Mutating a nanobody against SecB

The target is the preprotein translocase subunit SecB from Pseudobutyrivibrio.

Target sequence: MNLNEITAGIELLGNNINKLVIKNSLVNFADAKEKRIDFCINKPRFEKDEDGLMGQIEIEFKIDLINSEEQKCHMEIALEGAFVPSGDIDEEQFEQLVMVNGAAALVSIARGKIEAISGNVLNSGKIVIPFINVLEYYKEASMK

Starting nanobody, numbered sequentially along its chain like the target: EVQLVESGGGLVQAGGSLRLSCVASGINKNILLYAWYRQPPGNERDWVATIIFSNPDYADSVKGRFTVSRDNAKNTLYLQMNSLEPEDTATYYCWDMLSDIWGQGTLVTVSS

The predicted pose of the binder on its target:
């Protein structure tokens, strides 16, 4: 199948880590008795001008691994992406694609970065972010 | 900045129906991620229904009786309330999740 026939209608222009905080006294990932991963999608920004539509969205992870008071790891990462339409889509479709497909793409990028970073911070093991259902995230956020 | 105005509240007999409206206006108005909440007299706000893009979801207490919908051309969110019960008496609010803006509410009173 030709790839041009199955593109999603948005293009990721680039991504940037806006925040990275690491505070570690945990030696090995396997030593952690408690593991907490908090996730959020920060308020997106959408602009429309003479050059077209643009959307920016930022995701955040806050990770805590705890063995004891003296052996723990805290990591925060904020990743922002910028998106443009790659086809002829209306503003509402574009915003929905950025908030769902765009956010999911950033989660996948963050997963790779978190694995690489944590793998260099810990003596052994790494932090692996599970797959995230972005629609379910928005539903849960609406009820809280 | 977004502004939300609810309307359509009033007094209705048990078993009756009522349709609430929430009109969004201002900069960046969009009805993609909206929720209805209600605050019964003397109680906390309770979640009623959500619409995420085109996908509605409902609190168990209102499933099958309430329907949320939207009209993007009018920037309006609707809550159709059928088979109303006295326990549905509350001030109803709409909430724009993205801007974290609430309307001022519309009072619904269901009499026995």
């Amino acid at each position: 199948m030709n790839l041009n026939e199955i593109t999603a209608g948005i293009e990721l222009l680039g991504n940037n880590i806006n925040k990275l905080v690491i505070k570690n006294s945990l030696v090995n990932f396997a030593d952690a008795k408690e593991k907490r991963i908090d996730f959020c999608i920060n308020k997106p920004r959408f602009e429309k001008d003479e050059d077209g539509l643009m959307g920016q969205i930022e995701i955040e992870f806050k990770i805590d691994l705890i063995n004891s008071e003296e052996q723990k790891c805290h990591m925060e990462i904020a990743l922002e992406g910028a998106f443009v339409p790659s086809g002829d889509i209306d503003e509402e479709q574009f915003e929905q694609l950025v908030m769902v497909n765009g956010a999911a793409a950033l989660v996948s990028i963050a997963r790779g970065k978190i694995e690489a970073i944590s793998g260099n911070v810990l003596n052994s093991g790494k932090i692996v972010i599970p797959f995230i259902n972005v629609l379910e995230y928005y539903k849960e956020a609406s009820m809280k | 900045e977004v502004q939300l105005v609810e309307s359509g509240g009033g007094l209705v007999q048990a078993g009756g129906s009522l349709r609430l409206s929430c009109v969004a206006s201002g900069i960046n108005k969009n009805i993609l991620l909206y929720a209805w909440y209600r605050q019964p007299p003397g109680n906390e706000r309770d979640w009623v229904a959500t619409i995420i893009f085109s996908n509605p979801d409902y609190a168990d207490s209102v499933k099958g009786r309430f329907t949320v919908s939207r009209d993007n051309a009018k920037n309006t969110l609707y809550l159709q309330m059928n088979s109303l019960e006295p326990e549905d008496t509350a001030t109803y609010y709409c909430w724009d999740m993205l801007s974290d803006i609430w309307g001022q509410g519309t009072l619904v009173t269901v009499s026995s």

All structures and binding outcomes here are in silico predictions from a model, and none has been measured.

The first candidate, I52L in CDR2, leaves the nanobody's predicted hold on the target about where it is in the parent sequence, meaning the best design so far. Ile52 rests against the target's Tyr138 and Lys139. Leucine keeps both contacts and adds target Leu135, while the nanobody's Met97 reaches Tyr138. These additions bring no evident benefit, and isoleucine stays.

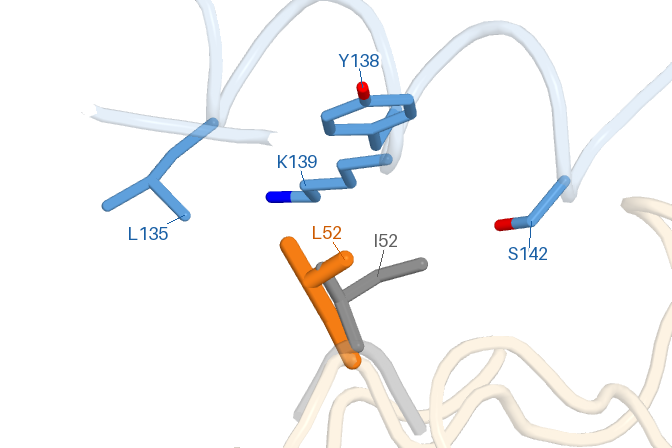
I52L beside target Leu135, Tyr138, Lys139 and Ser142, with the old side chain gray, the new one orange and the target's residues blue. Each close-up shows one of several predicted models, with close polar atoms joined by dashes; the discussion ignores those that don't recur across predictions.

The P56A variant, also in CDR2, should bind about as well as the parent sequence. Neither proline nor alanine makes a lasting contact with the target here. Removing a proline can loosen a backbone, but any such effect goes unseen, and the mutation is set aside.

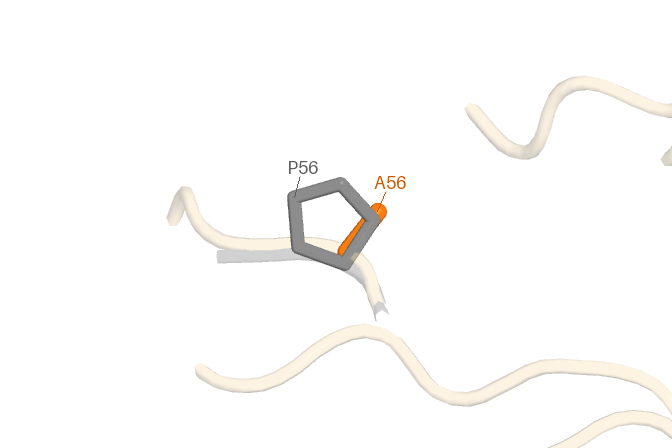
P56A, with no target residue close enough to draw.

Versus the parent sequence, N28V in CDR1 is predicted to bind about equally well. Both the polar asparagine and the hydrophobic valine lack a steady partner on the target, which probably explains why their chemistry matters so little in this candidate. Asn28 is retained.

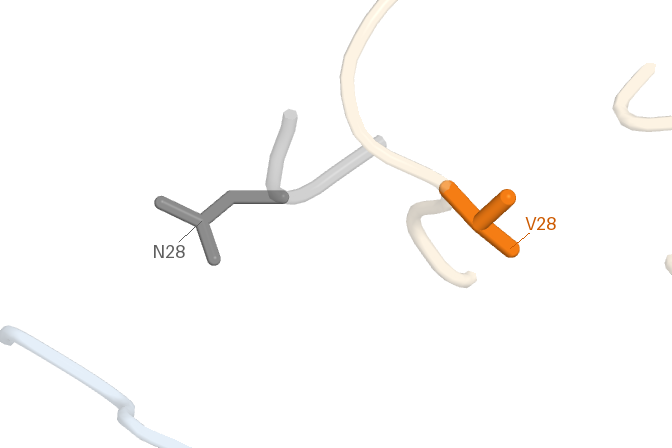
N28V, with the old binder laid onto the new pose and no target residue near enough to draw.

Against the parent sequence, L32H in CDR1 is predicted to make the nanobody a better binder. Leu32 lies against the target's Glu92 but cannot hydrogen-bond through its side chain. Histidine keeps that contact, extends to target Glu95 and Met99, and hydrogen-bonds to Glu95. A polar ring plausibly suits this helix, where acidic and hydrophobic groups sit together. Elsewhere in the nanobody, Asn30 loses its bond to Glu95, Ile31 meets Glu92, and Ser99 bonds to target Lys43. L32H enters the parent sequence.

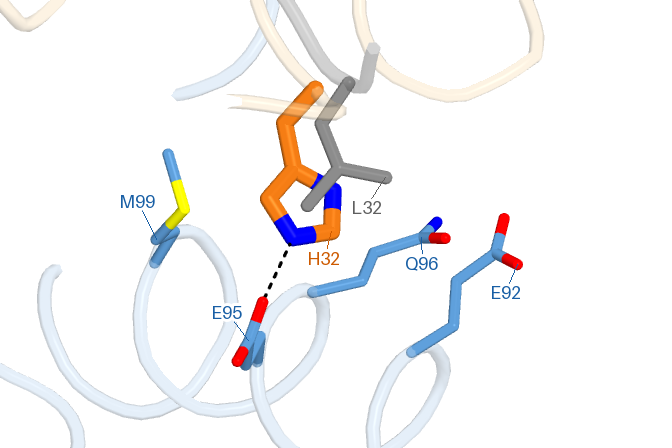
L32H with target Glu92, Glu95, Gln96 and Met99.

The mutation F53R in CDR2 is classed by the prediction as strongly affinity-reducing. Phe53 sits among the target's Gln96, Met99, Val100, Leu135 and Tyr138, a largely hydrophobic patch well matched to an aromatic ring. With arginine the model finds no reliable binding arrangement, so the new contacts are unknown. The likely difficulty is the cost of burying a charge in this patch. Phenylalanine stays.

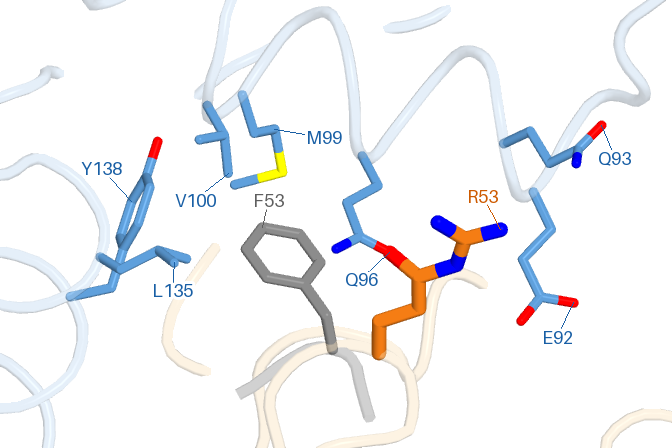
F53R among target residues including Gln96, Met99, Val100, Leu135 and Tyr138.

The CDR1 pair I31F/L33R leaves the predicted hold on the target far looser than that of the parent sequence. Beforehand, Ile31 touches target Glu92, and Leu33 lies against target Met99 and Tyr138. Afterward the complex cannot be modelled with confidence. Arginine may fit poorly between those nonpolar surfaces, or phenylalanine may be too bulky at 31. The two effects cannot be separated, and both mutations are dropped.

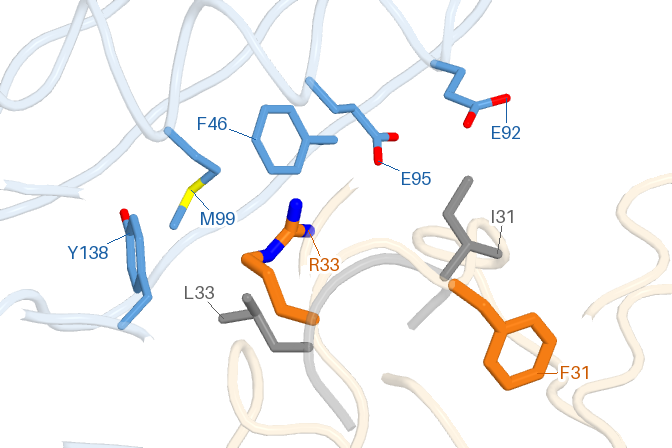
I31F/L33R with target Phe46, Glu92, Glu95, Met99 and Tyr138.

The K29G/M97V variant should bind the target much more tightly than the parent sequence. In CDR1, Lys29 has no stable contact, and glycine only grazes target Phe46 and Glu95. In CDR3, the shorter valine retains methionine's contacts with target Ala141 and Ser142. The larger change is at the nanobody's Asn28, which now lies against target Arg45 and Phe46 and hydrogen-bonds to the Phe46 backbone. Meanwhile its Ile31, Leu33 and Phe53 let go of Glu92, Met99 and Tyr138, respectively.

Glycine may let CDR1 bend toward the target's strand, and valine may allow the nanobody to settle differently, but neither can be credited alone. Both join the parent sequence.

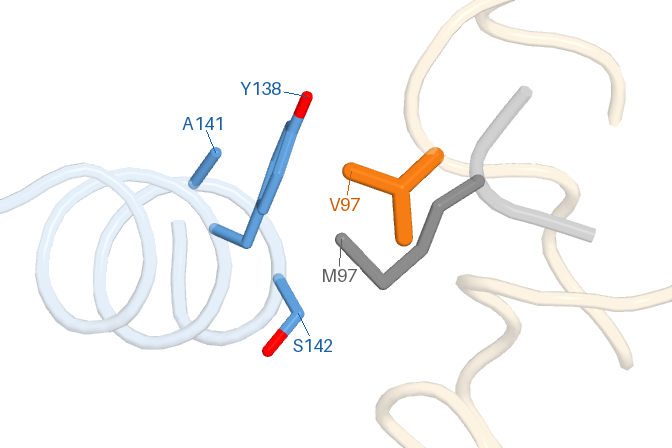
M97V with target Tyr138, Ala141 and Ser142.

Versus this parent sequence, S99E in CDR3 is expected to bind about equally well. The nanobody's Ser99 hydrogen-bonds to target Lys43, and glutamate instead lies against that lysine and forms a salt bridge. A charged pair must give up favorable interactions with water, which may be why it offers no advantage over the hydrogen bond. Serine is kept.

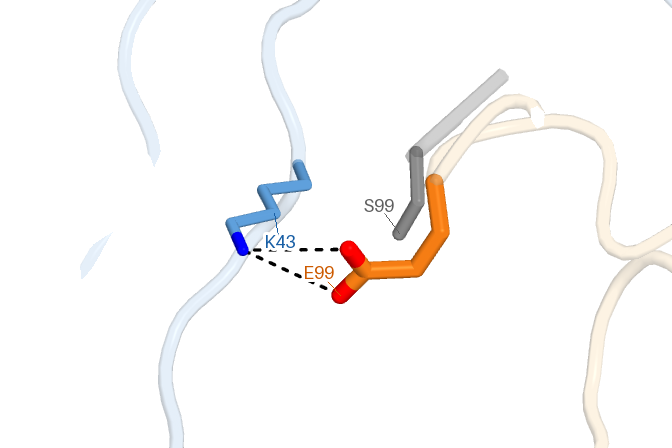
S99E beside target Lys43.

Against the parent sequence, S99I is predicted to make the nanobody a poorer binder. Isoleucine cannot make serine's hydrogen bond and scarcely reaches target Lys43. The nanobody's Leu98 shifts from Lys43 to target Pro44, and its Asn28 stops resting on Phe46. Taken with S99E, this suggests that position 99 prefers a polar group facing the lysine. Ser99 remains.

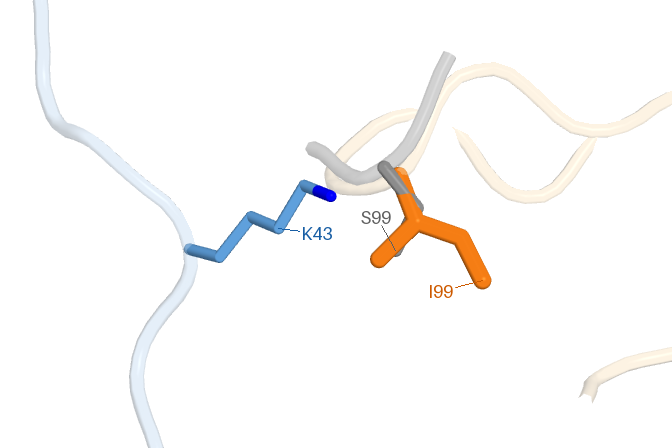
S99I beside target Lys43.

The double mutation L33F/D57N is classed as sharply reducing predicted affinity. In CDR1, phenylalanine keeps leucine's contact with target Tyr138 and adds Ser142, while the nanobody's framework Tyr37 gains contact with target Lys144. In CDR2, Asp57 forms a salt bridge with target Lys139, whereas neutral asparagine merely rests against it. The lost charge pair, crowding by the new ring, or both could be responsible. Neither mutation is carried forward.

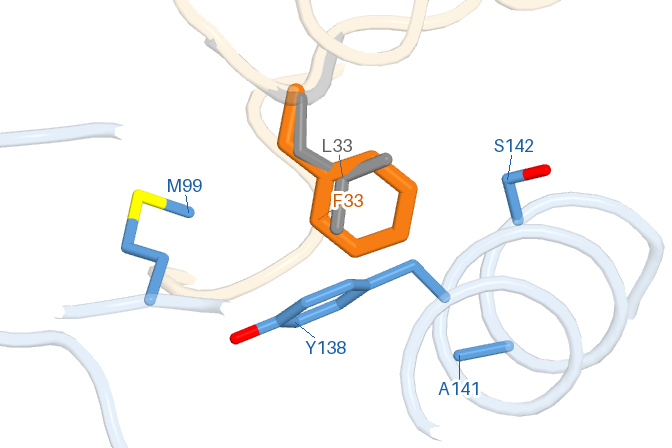
L33F with target Met99, Tyr138, Ala141 and Ser142.

N28T leaves the predicted hold on the target tighter than that of the parent sequence. Like asparagine, threonine lies against target Arg45 and Phe46 and hydrogen-bonds to the Phe46 backbone, so the contacts alone do not explain the gain. Its branched side chain may favor a backbone shape that suits the neighboring strand. The similarly branched valine made no difference earlier, but position 28 was then off the target. Thr28 is adopted.

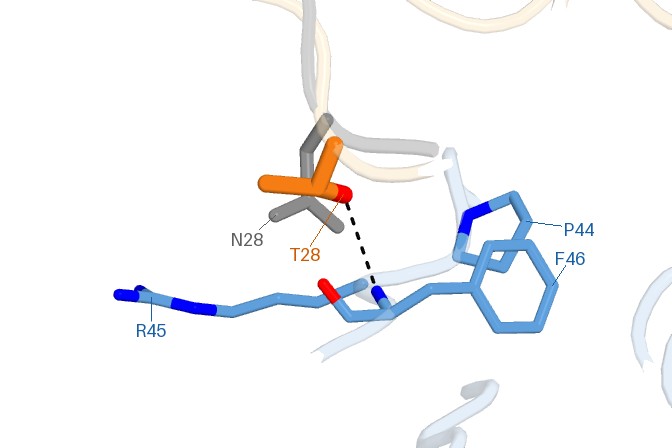
N28T with target Pro44, Arg45 and Phe46.

The Y34D variant, in CDR1, should bind less tightly than the parent sequence. Tyr34 only brushes target Lys43, and aspartate, despite its complementary charge, finds no steady partner. The nanobody's Ser99 gains a hydrogen bond to Lys43, but its Thr28 loses both packing and bonding with Phe46, and its Asn30 loses a backbone hydrogen bond to Glu95. The tyrosine may therefore help hold CDR1 in shape, and it stays.

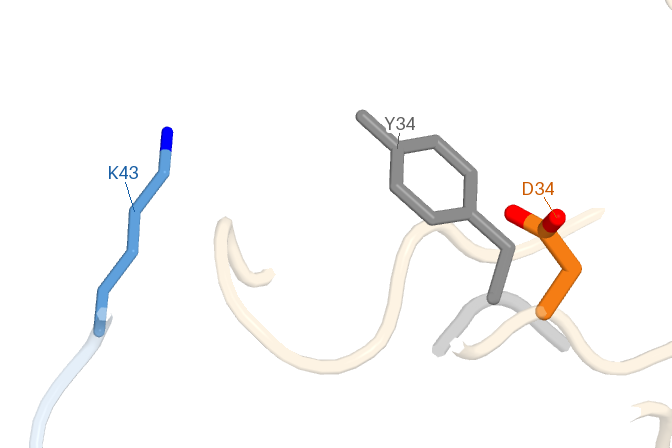
Y34D near target Lys43.

Versus the parent sequence, H32K is predicted to bind far worse. Lysine keeps histidine's contacts with target Glu95 and Met99, turns the Glu95 hydrogen bond into a salt bridge, and reaches Phe46. However, the nanobody's Thr28 loses its bond to the Phe46 backbone, and its Phe53 leaves Val100 and Leu135 and meets Glu95. Its Leu98 picks up Pro44 and Met99. The long, charged side chain seems to gain its salt bridge by unsettling better interactions. Histidine is retained.

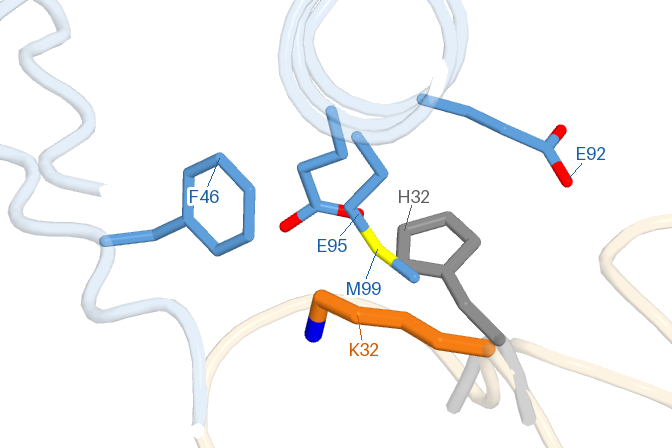
H32K with target Phe46, Glu92, Glu95 and Met99.

Against the parent sequence, N30R/L98R is predicted to make the nanobody a much poorer binder. In CDR1, Asn30 lies against target Glu95 and hydrogen-bonds to it through both backbone and side chain; arginine gives all this up and touches Glu92. In CDR3, Leu98 contacts target Lys43 and Tyr138, whereas arginine contacts Pro44. The nanobody's Thr28 also detaches from Phe46, and its Asp96 loses a salt bridge with Lys43. Excess length at 30 or positive charge near Lys43 could each contribute. The pair is discarded.

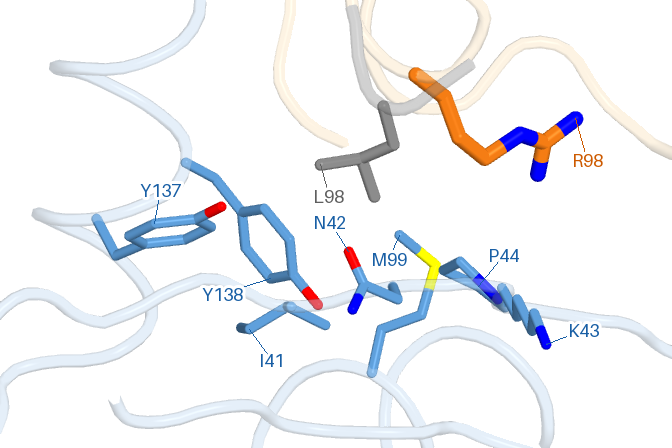
L98R among target residues including Lys43, Pro44, Met99 and Tyr138.

The CDR1 mutations N30T/H32L are together classed as affinity-reducing in the prediction. Threonine preserves both kinds of hydrogen bond from position 30 to target Glu95 and adds contact with Glu91. Leucine touches target Phe46, Glu95 and Met99 but lacks histidine's bond to Glu95. That missing bond is a plausible cause, consistent with the earlier gain from L32H, although threonine may share responsibility. The parent sequence is unchanged.

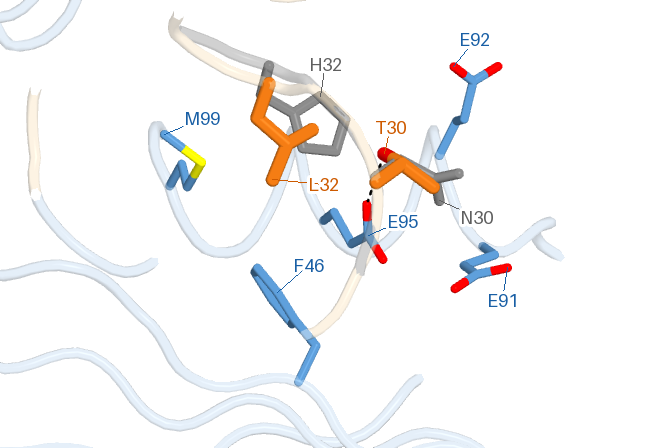
N30T/H32L with target Phe46, Glu91, Glu92, Glu95 and Met99.

I52L, tried on the current parent sequence, again leaves the predicted hold about as it was. Both isomers rest against target Tyr138 and Lys139. The salt bridge between the nanobody's Asp57 and Lys139 disappears without a clear penalty, a caution against blaming that bridge alone for the L33F/D57N result. Ile52 stays.

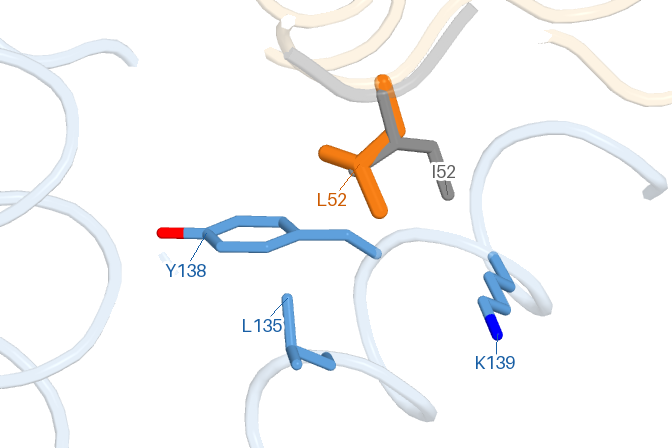
I52L with target Leu135, Tyr138 and Lys139.

The V97L variant, in CDR3, should bind far less tightly than the parent sequence. Leucine touches target Ala141 and Ser142 just as valine does, so the local contacts give no explanation. Yet the nanobody's Leu33 regains Met99 and its Phe53 regains Tyr138, two contacts that vanished with K29G/M97V. A longer side chain at 97, whether leucine or methionine, may push the nanobody toward a less favorable seating. Valine is kept.

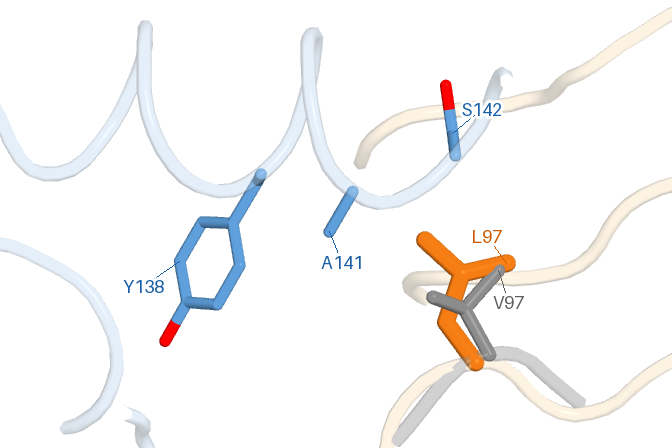
V97L with target Tyr138, Ala141 and Ser142.

The best design overall is N28T/K29G/L32H/M97V. It has a confidently modelled interface and is predicted to bind far better than the starting nanobody.

Final sequence: EVQLVESGGGLVQAGGSLRLSCVASGITGNIHLYAWYRQPPGNERDWVATIIFSNPDYADSVKGRFTVSRDNAKNTLYLQMNSLEPEDTATYYCWDVLSDIWGQGTLVTVSS

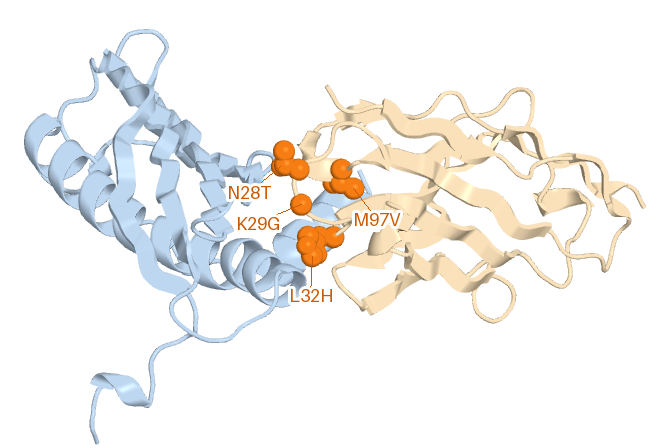
The final complex, with the target pale blue, the nanobody pale orange and the side chains that differ from the start as orange spheres.

For this target, the predictions favor a CDR1 that spans strand and helix: threonine at 28 against target Arg45 and Phe46, glycine at 29 (tested only together with valine at 97), and neutral hydrogen-bonding residues, Asn30 and His32, at target Glu95. They favor aromatic Phe53 on the target's Met99, Val100 and Leu135, leucine at 33 and 98 and either isoleucine or leucine at 52 around target Tyr138, and compact valine at 97 against target Ala141 and Ser142. Nanobody position 99 does best with a polar group near target Lys43, and Tyr34 is worth keeping despite its slight contact.

The modelled interface also includes nanobody residues that were never varied. Tyr37, Trp47, Thr50 and Trp95 meet the target from Ser142 to Lys144, Arg70 and Asn72 bond to target Glu92, and Asp96 pairs with target Lys43. The predictions disfavor arginine in the hydrophobic patch, lysine at 32, isoleucine at 99 and leucine at 97. An added salt bridge or extra contact is no assurance of better predicted binding, particularly when it comes at the expense of the hydrogen bond to the target's Phe46 backbone.